# Side-chain swaps in a minibinder against a putative phage-related protein

The target is a putative phage-related protein from bacteria.

Target sequence: MKLITFHPKALAFIRDQSPTLKREIGEALRDLQKGISIGLPLSRPMPSVAAGAFELRVRSATTTARVFYFIKLADTILVFHGFQKKTQKTPAHKLALGQRRLQEMVDGIG

Starting binder sequence: MLTKRELFEEVFNEMYDLFKAAGGSGKAEQSFMVKFILAASDPDNREVYEEAAREARRRFREQQ

Predicted structure:
């Protein structure tokens, strides 16, 4: 099993989602803990954020949630950002916020 | 669809493995948040998730 750590704002975002979105996000994260790779279309690489960063794209009937995670070598996953997306392209400020939150977690781990 | 017994066993085994991977550290608690997210998505089974987590913690401590 791989370990997961959450940025507080990412966890708060996930907790605010509908039961359907919580289930889909939770099942994807559970697969990551088990070492199961998640590929397209559910997950995609996000090299613009960081090498080793990925985006889950989880849909409900009314919205799409985006959850950023980073796979640290060997044994740890950092879930560092989440937001609702209303357009196909992620706004630059959402990417910049994700980059900042990842850095906060990396600095905090030391 | 899992029965409550099957769900208990699944959650117990995975949380026990998370304890082993974390070496009993506080990092296991962060990793448990995944199961609590799933529990919140499935309120009829919330107690199954919670009981399995407690038992996994108890069993791990006994094996130390």
């Amino acid at each position: 099993m791989k370990l997961i750590t959450f940025h507080p704002k990412a966890l708060a975002f996930i907790r605010d989602q509908s039961p359907t979105l919580k289930r889909e996000i939770g099942e994807a994260l559970r697969d990551l803990q088990k070492g199961i790779s998640i590929g397209l279309p559910l997950s995609r690489p996000m090299p613009s954020v960081a090498a080793g960063a990925f985006e889950l794209r989880v849909r409900s009937a009314t919205t799409t949630a985006r959850v950023f995670y980073f796979i640290k070598l060997a044994d740890t996953i950092l879930v560092f950002h989440g937001f609702q997306k209303k357009t196909q392209k992620t706004p630059a400020h959402k990417l910049a916020l994700g980059q900042r939150r990842l850095q906060e977690m990396v600095d905090g781990i030391g | 669809m899992l029965t409550k017994r099957e769900l208990f066993e699944e959650v117990f085994n995975e949380m026990y493995d998370l304890f082993k991977a974390a070496g009993g550290s506080g990092k296991a608690e962060q990793s448990f948040m995944v199961k609590f997210i799933l529990a919140a998505s499935d309120p009829d089974n919330r107690e199954v998730y919670e009981e399995a987590a407690r038992e996994a913690r108890r069993r791990f401590r006994e094996q130390q």

All structures and binding effects here are computed, and would need experiments to confirm them.

## Design 1: Met33His

Problem: True or false: compared with the starting binder, Met33His changes predicted binding very little.

Solution: False; predicted binding deteriorates sharply. Met33, in the binder's second helix, rests against target Phe6 and Leu11. Polar histidine probably suits this greasy patch poorly, though the variant has no reliable modelled placement to inspect. The start remains the running best.

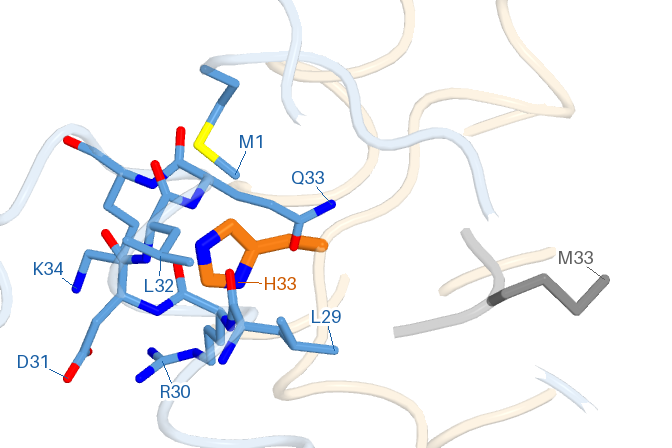
Met33His overlaid on the earlier pose, with the old side chain gray, the new one orange, and target residues including Leu29, Arg30 and Gln33 blue. In every panel, a dashed line is a polar contact in that particular model; some don't hold up in repeat predictions, and the text doesn't count them.

## Design 2: Ile37Met

Problem: Does Ile37Met make the binder stick better to the target?

Solution: No, it makes predicted binding far worse. Binder Ile37, on the second helix, meets target Phe6, Ile14 and Lys22. Methionine is also hydrophobic, yet leaves the docking uncertain, suggesting that shape matters here too.

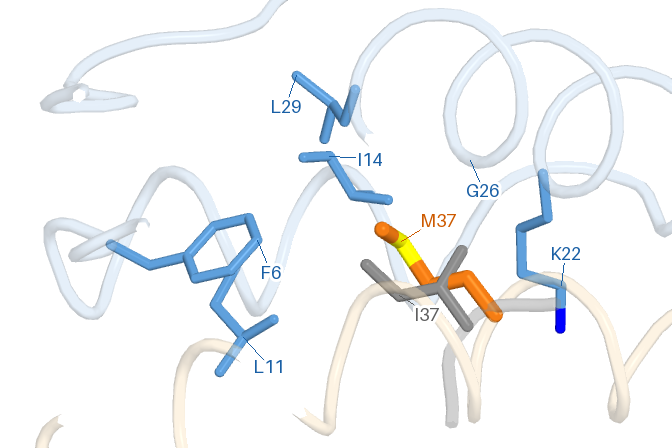
Ile37Met beside target Phe6, Leu11, Ile14 and Lys22.

## Design 3: Ile37Glu

Problem: What is the net effect on binding of Ile37Glu?

Solution: A large predicted loss, with no dependable bound structure. Glutamate could in principle pair with target Lys22, but burying a charge where isoleucine meets target Phe6 and Ile14 probably costs much more.

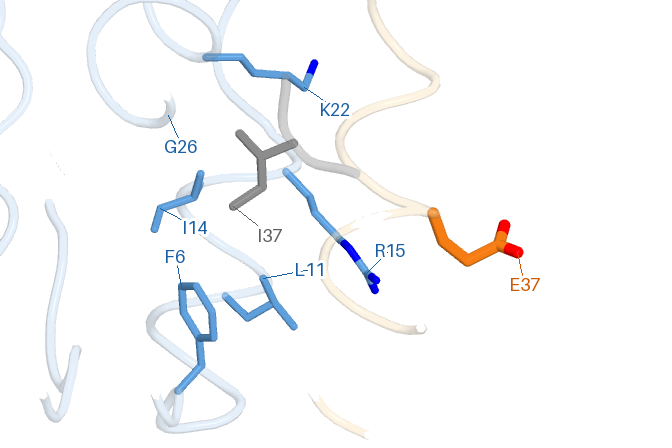
Ile37Glu overlaid on the earlier pose, near target Phe6, Ile14 and Lys22.

## Design 4: Leu18Ala

Problem: Is the Leu18Ala variant going to bind the target worse?

Solution: Yes, far worse in the prediction. Leu18, in the binder's first helix, leans on target Met1. Alanine may be too short to supply that packing, although the variant's position is too uncertain to tell.

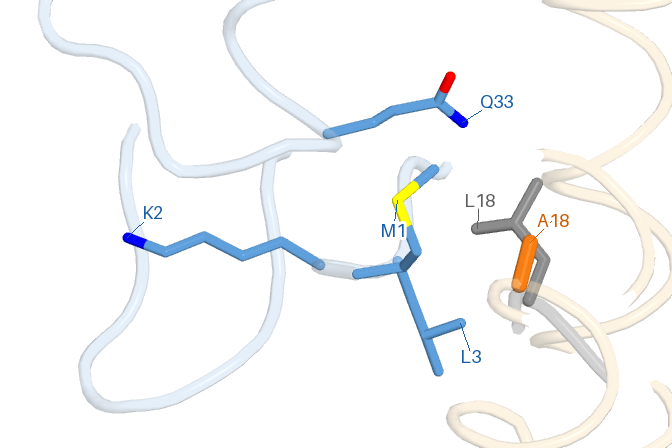
Leu18Ala overlaid on the earlier pose, near target Met1 and Leu3.

## Design 5: Ala21Leu, Gln30Arg and Ala40Arg

Problem: Do Ala21Leu, Gln30Arg and Ala40Arg together do anything to binding?

Solution: Yes, they greatly weaken predicted binding. In the running best, Ala21 grazes target Met1 and Leu3, Gln30 hydrogen-bonds to the backbone of target Phe6, and Ala40 touches target Lys22. Arginine beside that lysine could be repelled, but with simultaneous swaps and no clear pose, the cause stays open.

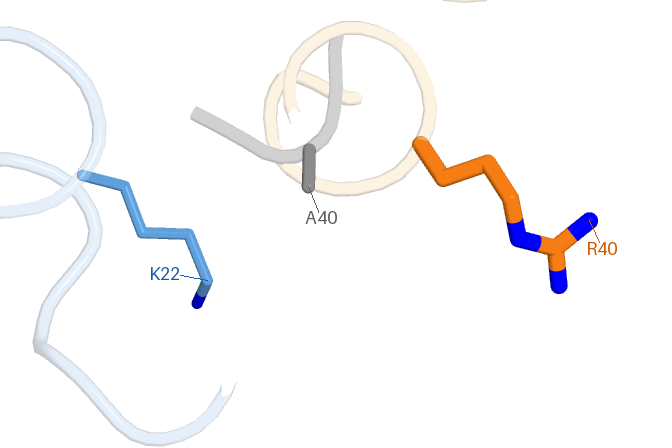
Ala40Arg overlaid on the earlier pose, beside target Lys22.

## Design 6: Leu38Gln

Problem: Is Leu38Gln likely to make the binder stickier?

Solution: No, it is predicted to be much less sticky. Binder Leu38, on the second helix, lies across target Gly26, Glu27 and Arg30. Polar glutamine may cover this surface less well; its own contacts cannot be assigned reliably.

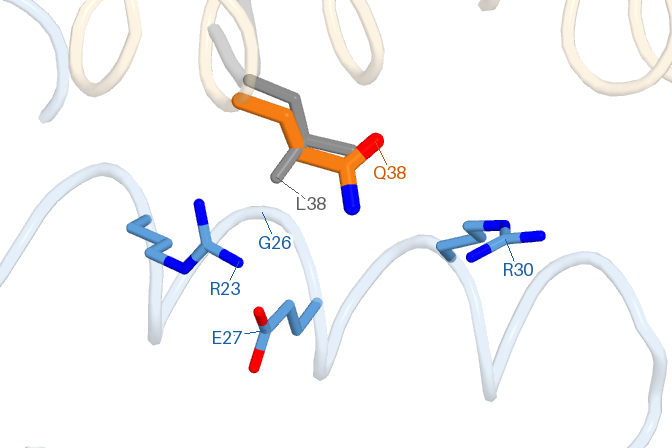
Leu38Gln with target Arg23, Gly26, Glu27 and Arg30.

## Design 7: Glu10Ser, Glu14Asp and Asp17Glu

Problem: True or false: combining Glu10Ser, Glu14Asp and Asp17Glu changes binding very little.

Solution: True, by prediction. On the binder's first helix, Ser10 replaces a salt bridge to target Arg30 with a hydrogen bond. Binder Asp14 still pairs with target Arg30 but loses Lys34, while binder Glu17 only skims target Met1. Binder Val34 also loses touch with target Phe6. The surviving salt bridge may be enough, but the swaps are not kept.

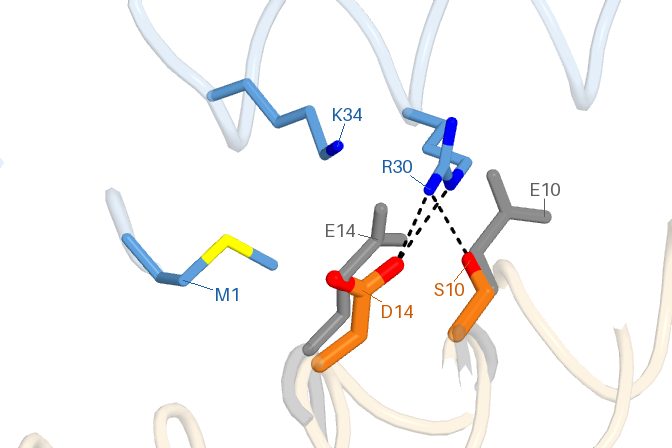
Glu14Asp and Glu10Ser with target Met1, Arg30 and Lys34.

## Design 8: Glu10Thr, Glu14Gln and Met33Phe

Problem: Do Glu10Thr, Glu14Gln and Met33Phe make the binder stick better?

Solution: No, predicted binding is far worse, and no trustworthy complex emerges. The swaps remove the charges that pair with target Arg30 and Lys34 and put a rigid ring where methionine meets target Phe6 and Leu11. Either change could be responsible.

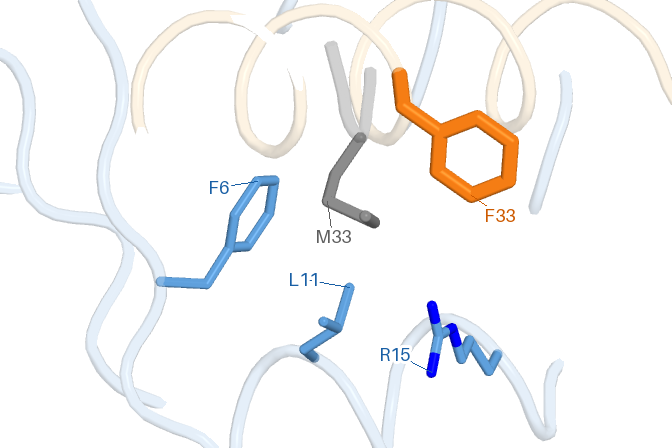
Met33Phe overlaid on the earlier pose, near target Phe6, Leu11 and Arg15.

## Design 9: Gln30Leu

Problem: What is the net effect of introducing Gln30Leu into the running best?

Solution: A large loss in computed binding. Binder Gln30, on the second helix, sits against target Thr5 and hydrogen-bonds to the backbone of target Phe6. Leucine's side chain cannot form that bond, which may explain why the model finds no settled placement.

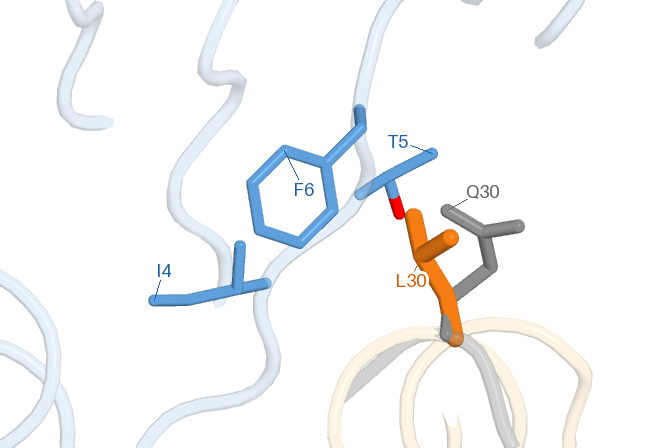
Gln30Leu overlaid on the earlier pose, beside target Ile4, Thr5 and Phe6.

## Design 10: Asp17Phe, Lys27Trp and Ala40Gly

Problem: Is the variant with Asp17Phe, Lys27Trp and Ala40Gly going to bind worse?

Solution: Yes, it is predicted to bind far worse. The original binder residues touch target Met1, Leu3 and Lys22, respectively. Large rings might crowd the interface and glycine might loosen the helix, but the uncertain structure cannot separate these possibilities.

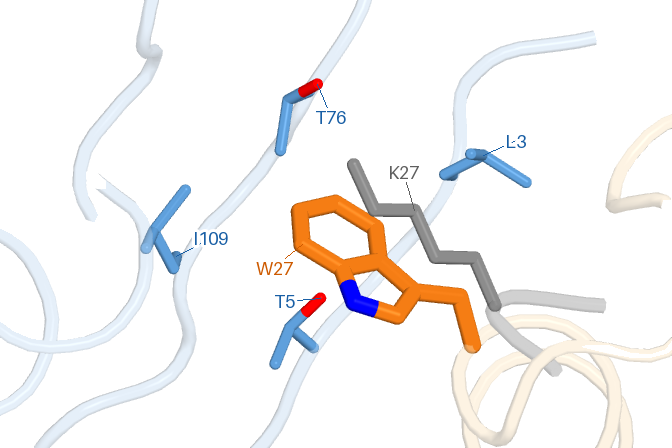
Lys27Trp with target Leu3, Thr5, Thr76 and Ile109.

## Design 11: Ser41Ala

Problem: Does Ser41Ala do anything to binding at all?

Solution: Yes, it strengthens predicted binding. In the loop after the binder's second helix, alanine touches target Pro19, Lys22 and Arg23 just as serine does, while binder Leu38 loses contact with target Arg30. These contacts do not explain the gain; perhaps a methyl group is easier to bury than a hydroxyl. Ser41Ala joins the running best.

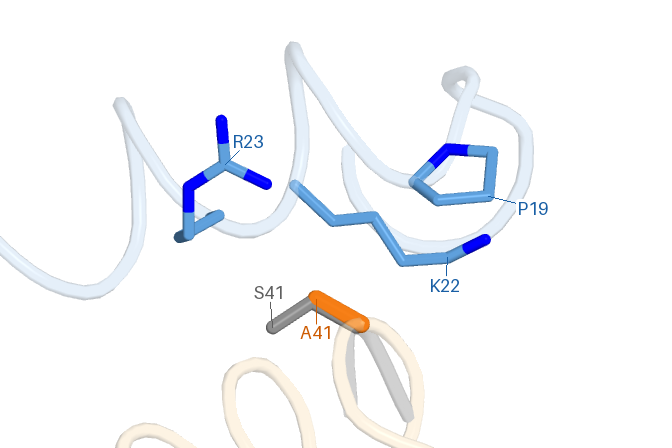
Ser41Ala with target Pro19, Lys22 and Arg23.

## Design 12: Leu18Arg

Problem: Is Leu18Arg likely to make the binder stickier?

Solution: No, it is expected to be far less sticky, and its docking is unresolved. A long, charged side chain replaces the leucine against target Met1. Together with Leu18Ala, this suggests the position needs hydrophobic bulk.

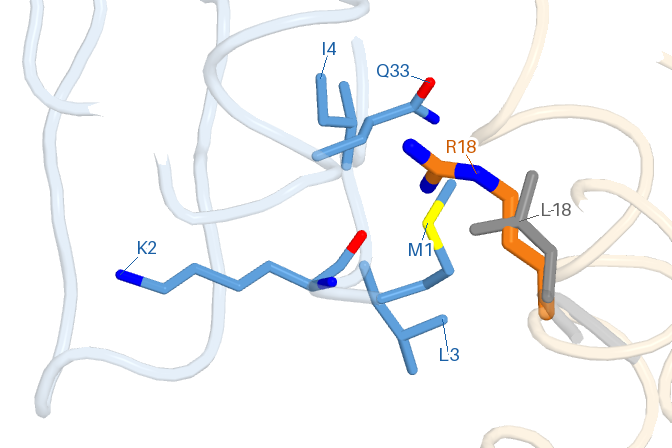
Leu18Arg overlaid on the earlier pose, near target Met1, Leu3 and Gln33.

## Design 13: Gln30Arg

Problem: True or false: compared with the running best, Gln30Arg changes binding very little.

Solution: False; predicted binding deteriorates badly, leaving no convincing pose. Arginine can donate hydrogen bonds, but may be too long to reproduce glutamine's fit at target Thr5 and Phe6. Since leucine also fares poorly, both reach and polarity seem to matter.

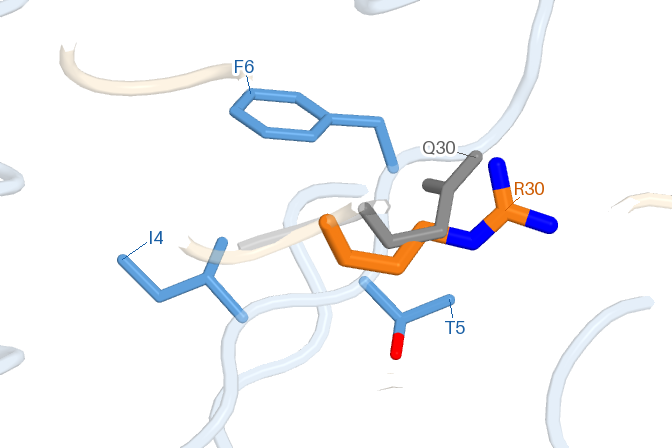
Gln30Arg beside target Ile4, Thr5 and Phe6.

## Design 14: Ser31Ile

Problem: Does Ser31Ile help the binder stick to the target?

Solution: No, it makes modelled binding far worse. Binder Ser31, on the second helix, hydrogen-bonds to the backbone of target Ile4, and its own backbone bonds to target Gln33. Isoleucine lacks the hydroxyl and probably obstructs this close approach, though its placement is unreliable.

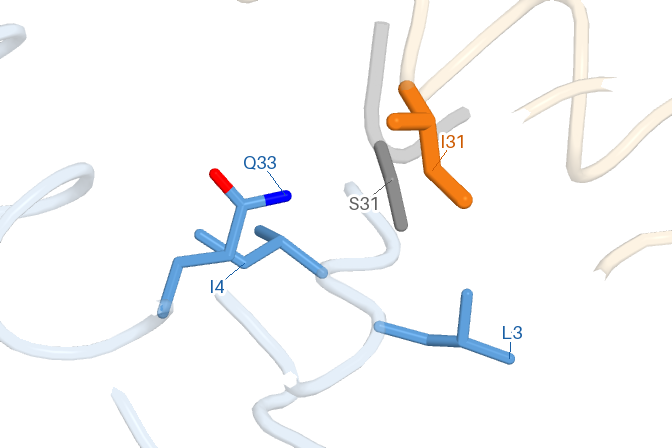
Ser31Ile with target Leu3, Ile4 and Gln33.

## Design 15: Leu38Gln alongside Ala41

Problem: What is the net effect of Leu38Gln now that the running best carries Ala41?

Solution: A net loss in predicted binding, milder than in design 6. Leucine touches target Gly26 and Glu27; glutamine keeps Gly26 but trades Glu27 for Arg30. Binder Ala41 also loses target Pro19. Both designs suggest that leucine seats this end of the helix better.

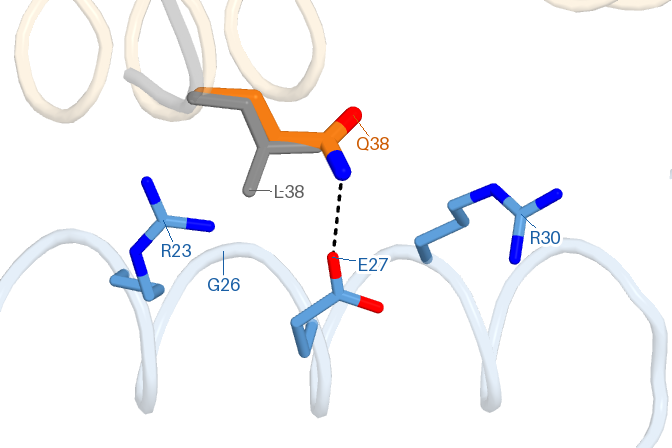
Leu38Gln beside target Arg23, Gly26, Glu27 and Arg30.

## Design 16: Glu10Asn, Leu18Met and Lys35Arg

Problem: Is the variant with Glu10Asn, Leu18Met and Lys35Arg going to bind worse?

Solution: Yes, far worse by computation. Binder Asn10 gives up the salt bridge to target Arg30, while binder Arg35, positive like the lysine it replaces, now presses against that arginine. Binder Met18 retains target Met1, and binder Leu38 gains target Arg23. A poorer charge balance is plausible, but no swap is isolated.

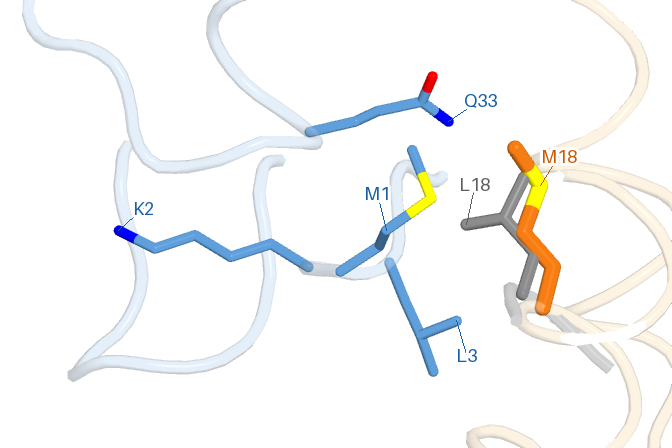
Leu18Met with target Met1, Lys2, Leu3 and Gln33.

## Design 17: Ala40Glu

Problem: Does Ala40Glu do anything to binding at all?

Solution: Yes, it strengthens predicted binding. At the end of the binder's second helix, alanine simply touches target Lys22. Glutamate keeps that contact and forms salt bridges with target Arg15 and Lys22, while binder Met33 also reaches Arg15. Matching this positive patch probably explains the gain. Ala40Glu joins Ser41Ala in the running best.

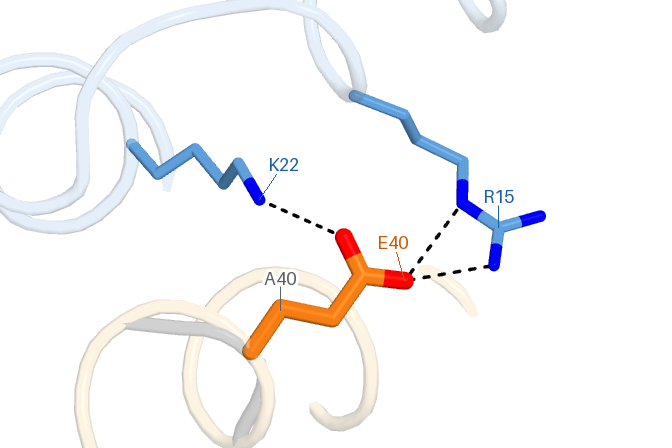
Ala40Glu with target Arg15 and Lys22.

## Design 18: Glu14Ala, Ser31His and Leu38Ile

Problem: Are Glu14Ala, Ser31His and Leu38Ile likely to make the binder stickier?

Solution: No, the prediction is much less sticky, with no credible bound arrangement. The swaps remove a salt bridge to target Arg30, add bulk beside target Ile4 and reshape the side chain over target Gly26 and Glu27. Crowding would echo Ser31Ile, but any of them could contribute.

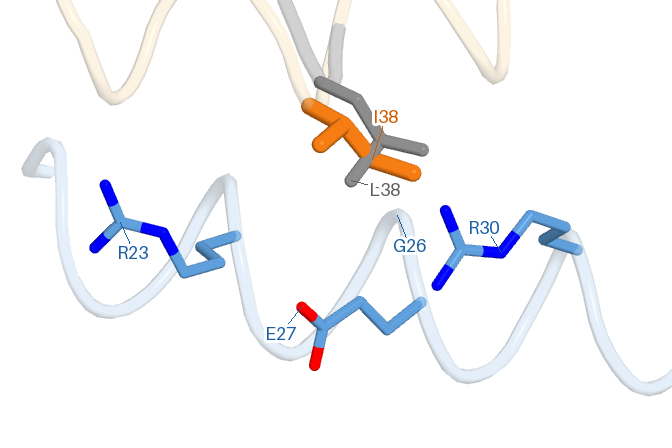
Leu38Ile with target Arg23, Gly26, Glu27 and Arg30.

## Design 19: Ala21Ser, Lys35Tyr and Ile37Leu

Problem: True or false: combining Ala21Ser, Lys35Tyr and Ile37Leu changes binding very little.

Solution: False; predicted binding improves. Binder Ser21 hydrogen-bonds to the backbone of target Met1, a residue alanine only brushes. Binder Tyr35 lies against target Arg30, replacing a like charge. Binder Leu37 keeps isoleucine's partners and adds target Leu11 and Arg15.

Elsewhere, binder Glu14 gains a salt bridge to target Lys34, and binder Gln30 shifts its hydrogen bond from target Phe6 to Thr5. Binder Ser31 and Met33 lose their links to target Gln33 and Arg15, respectively. The credit belongs to the swaps as a group, and all are kept.

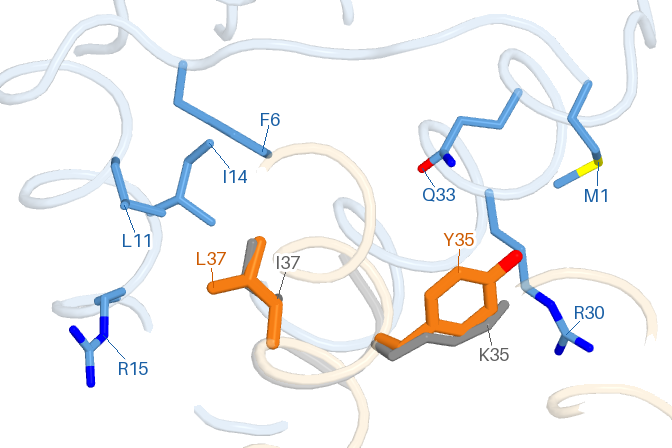
Ile37Leu and Lys35Tyr with target residues including Phe6, Leu11, Ile14, Arg15 and Arg30.

## Ala21Ser, Lys35Tyr, Ile37Leu, Ala40Glu and Ser41Ala together

Design 19 is the best overall. It has a confidently modelled interface and is predicted to bind far better than the start.

Final binder sequence: MLTKRELFEEVFNEMYDLFKSAGGSGKAEQSFMVYFLLAEADPDNREVYEEAAREARRRFREQQ

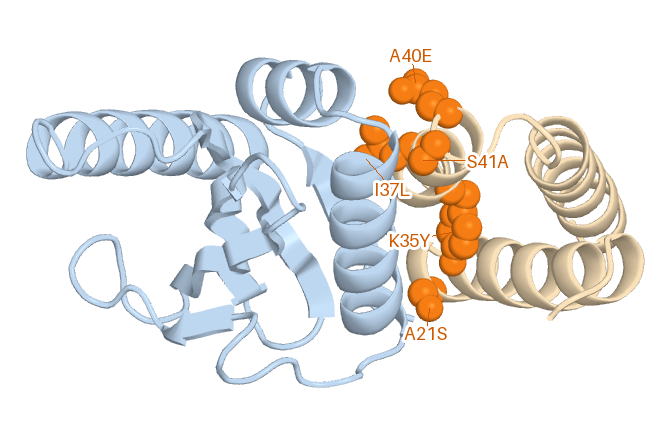
The final complex, with the target pale blue, the binder pale orange and side chains that differ from the start as orange spheres.

## What this target wants from a binder

The predictions favor a hydrophobic face on the binder's second helix: Met33, Val34 and Leu37 around target Phe6, and binder Leu38 over target Gly26 and Glu27. On the binder's first helix, Leu18 covers target Met1, while in its loop small, nonpolar Ala41 sits by target Pro19.

Around that core, they favor hydrogen bonds from binder Gln30 and Ser31 to the target's first strand, and acids facing its positive charges: binder Glu40 at target Arg15 and Lys22, and binder Glu10 and Glu14 at target Arg30, where some variation is tolerated. Binder Ser21, Tyr35 and Leu37 are supported only as a set.

The predictions argue against polar or charged swaps in the hydrophobic core, methionine at binder position 37, shrinking Leu18, enlarging Ser31 and replacing Gln30 with leucine or arginine. Less directly, they also caution against shifting the binder's charge toward positive near target Arg30.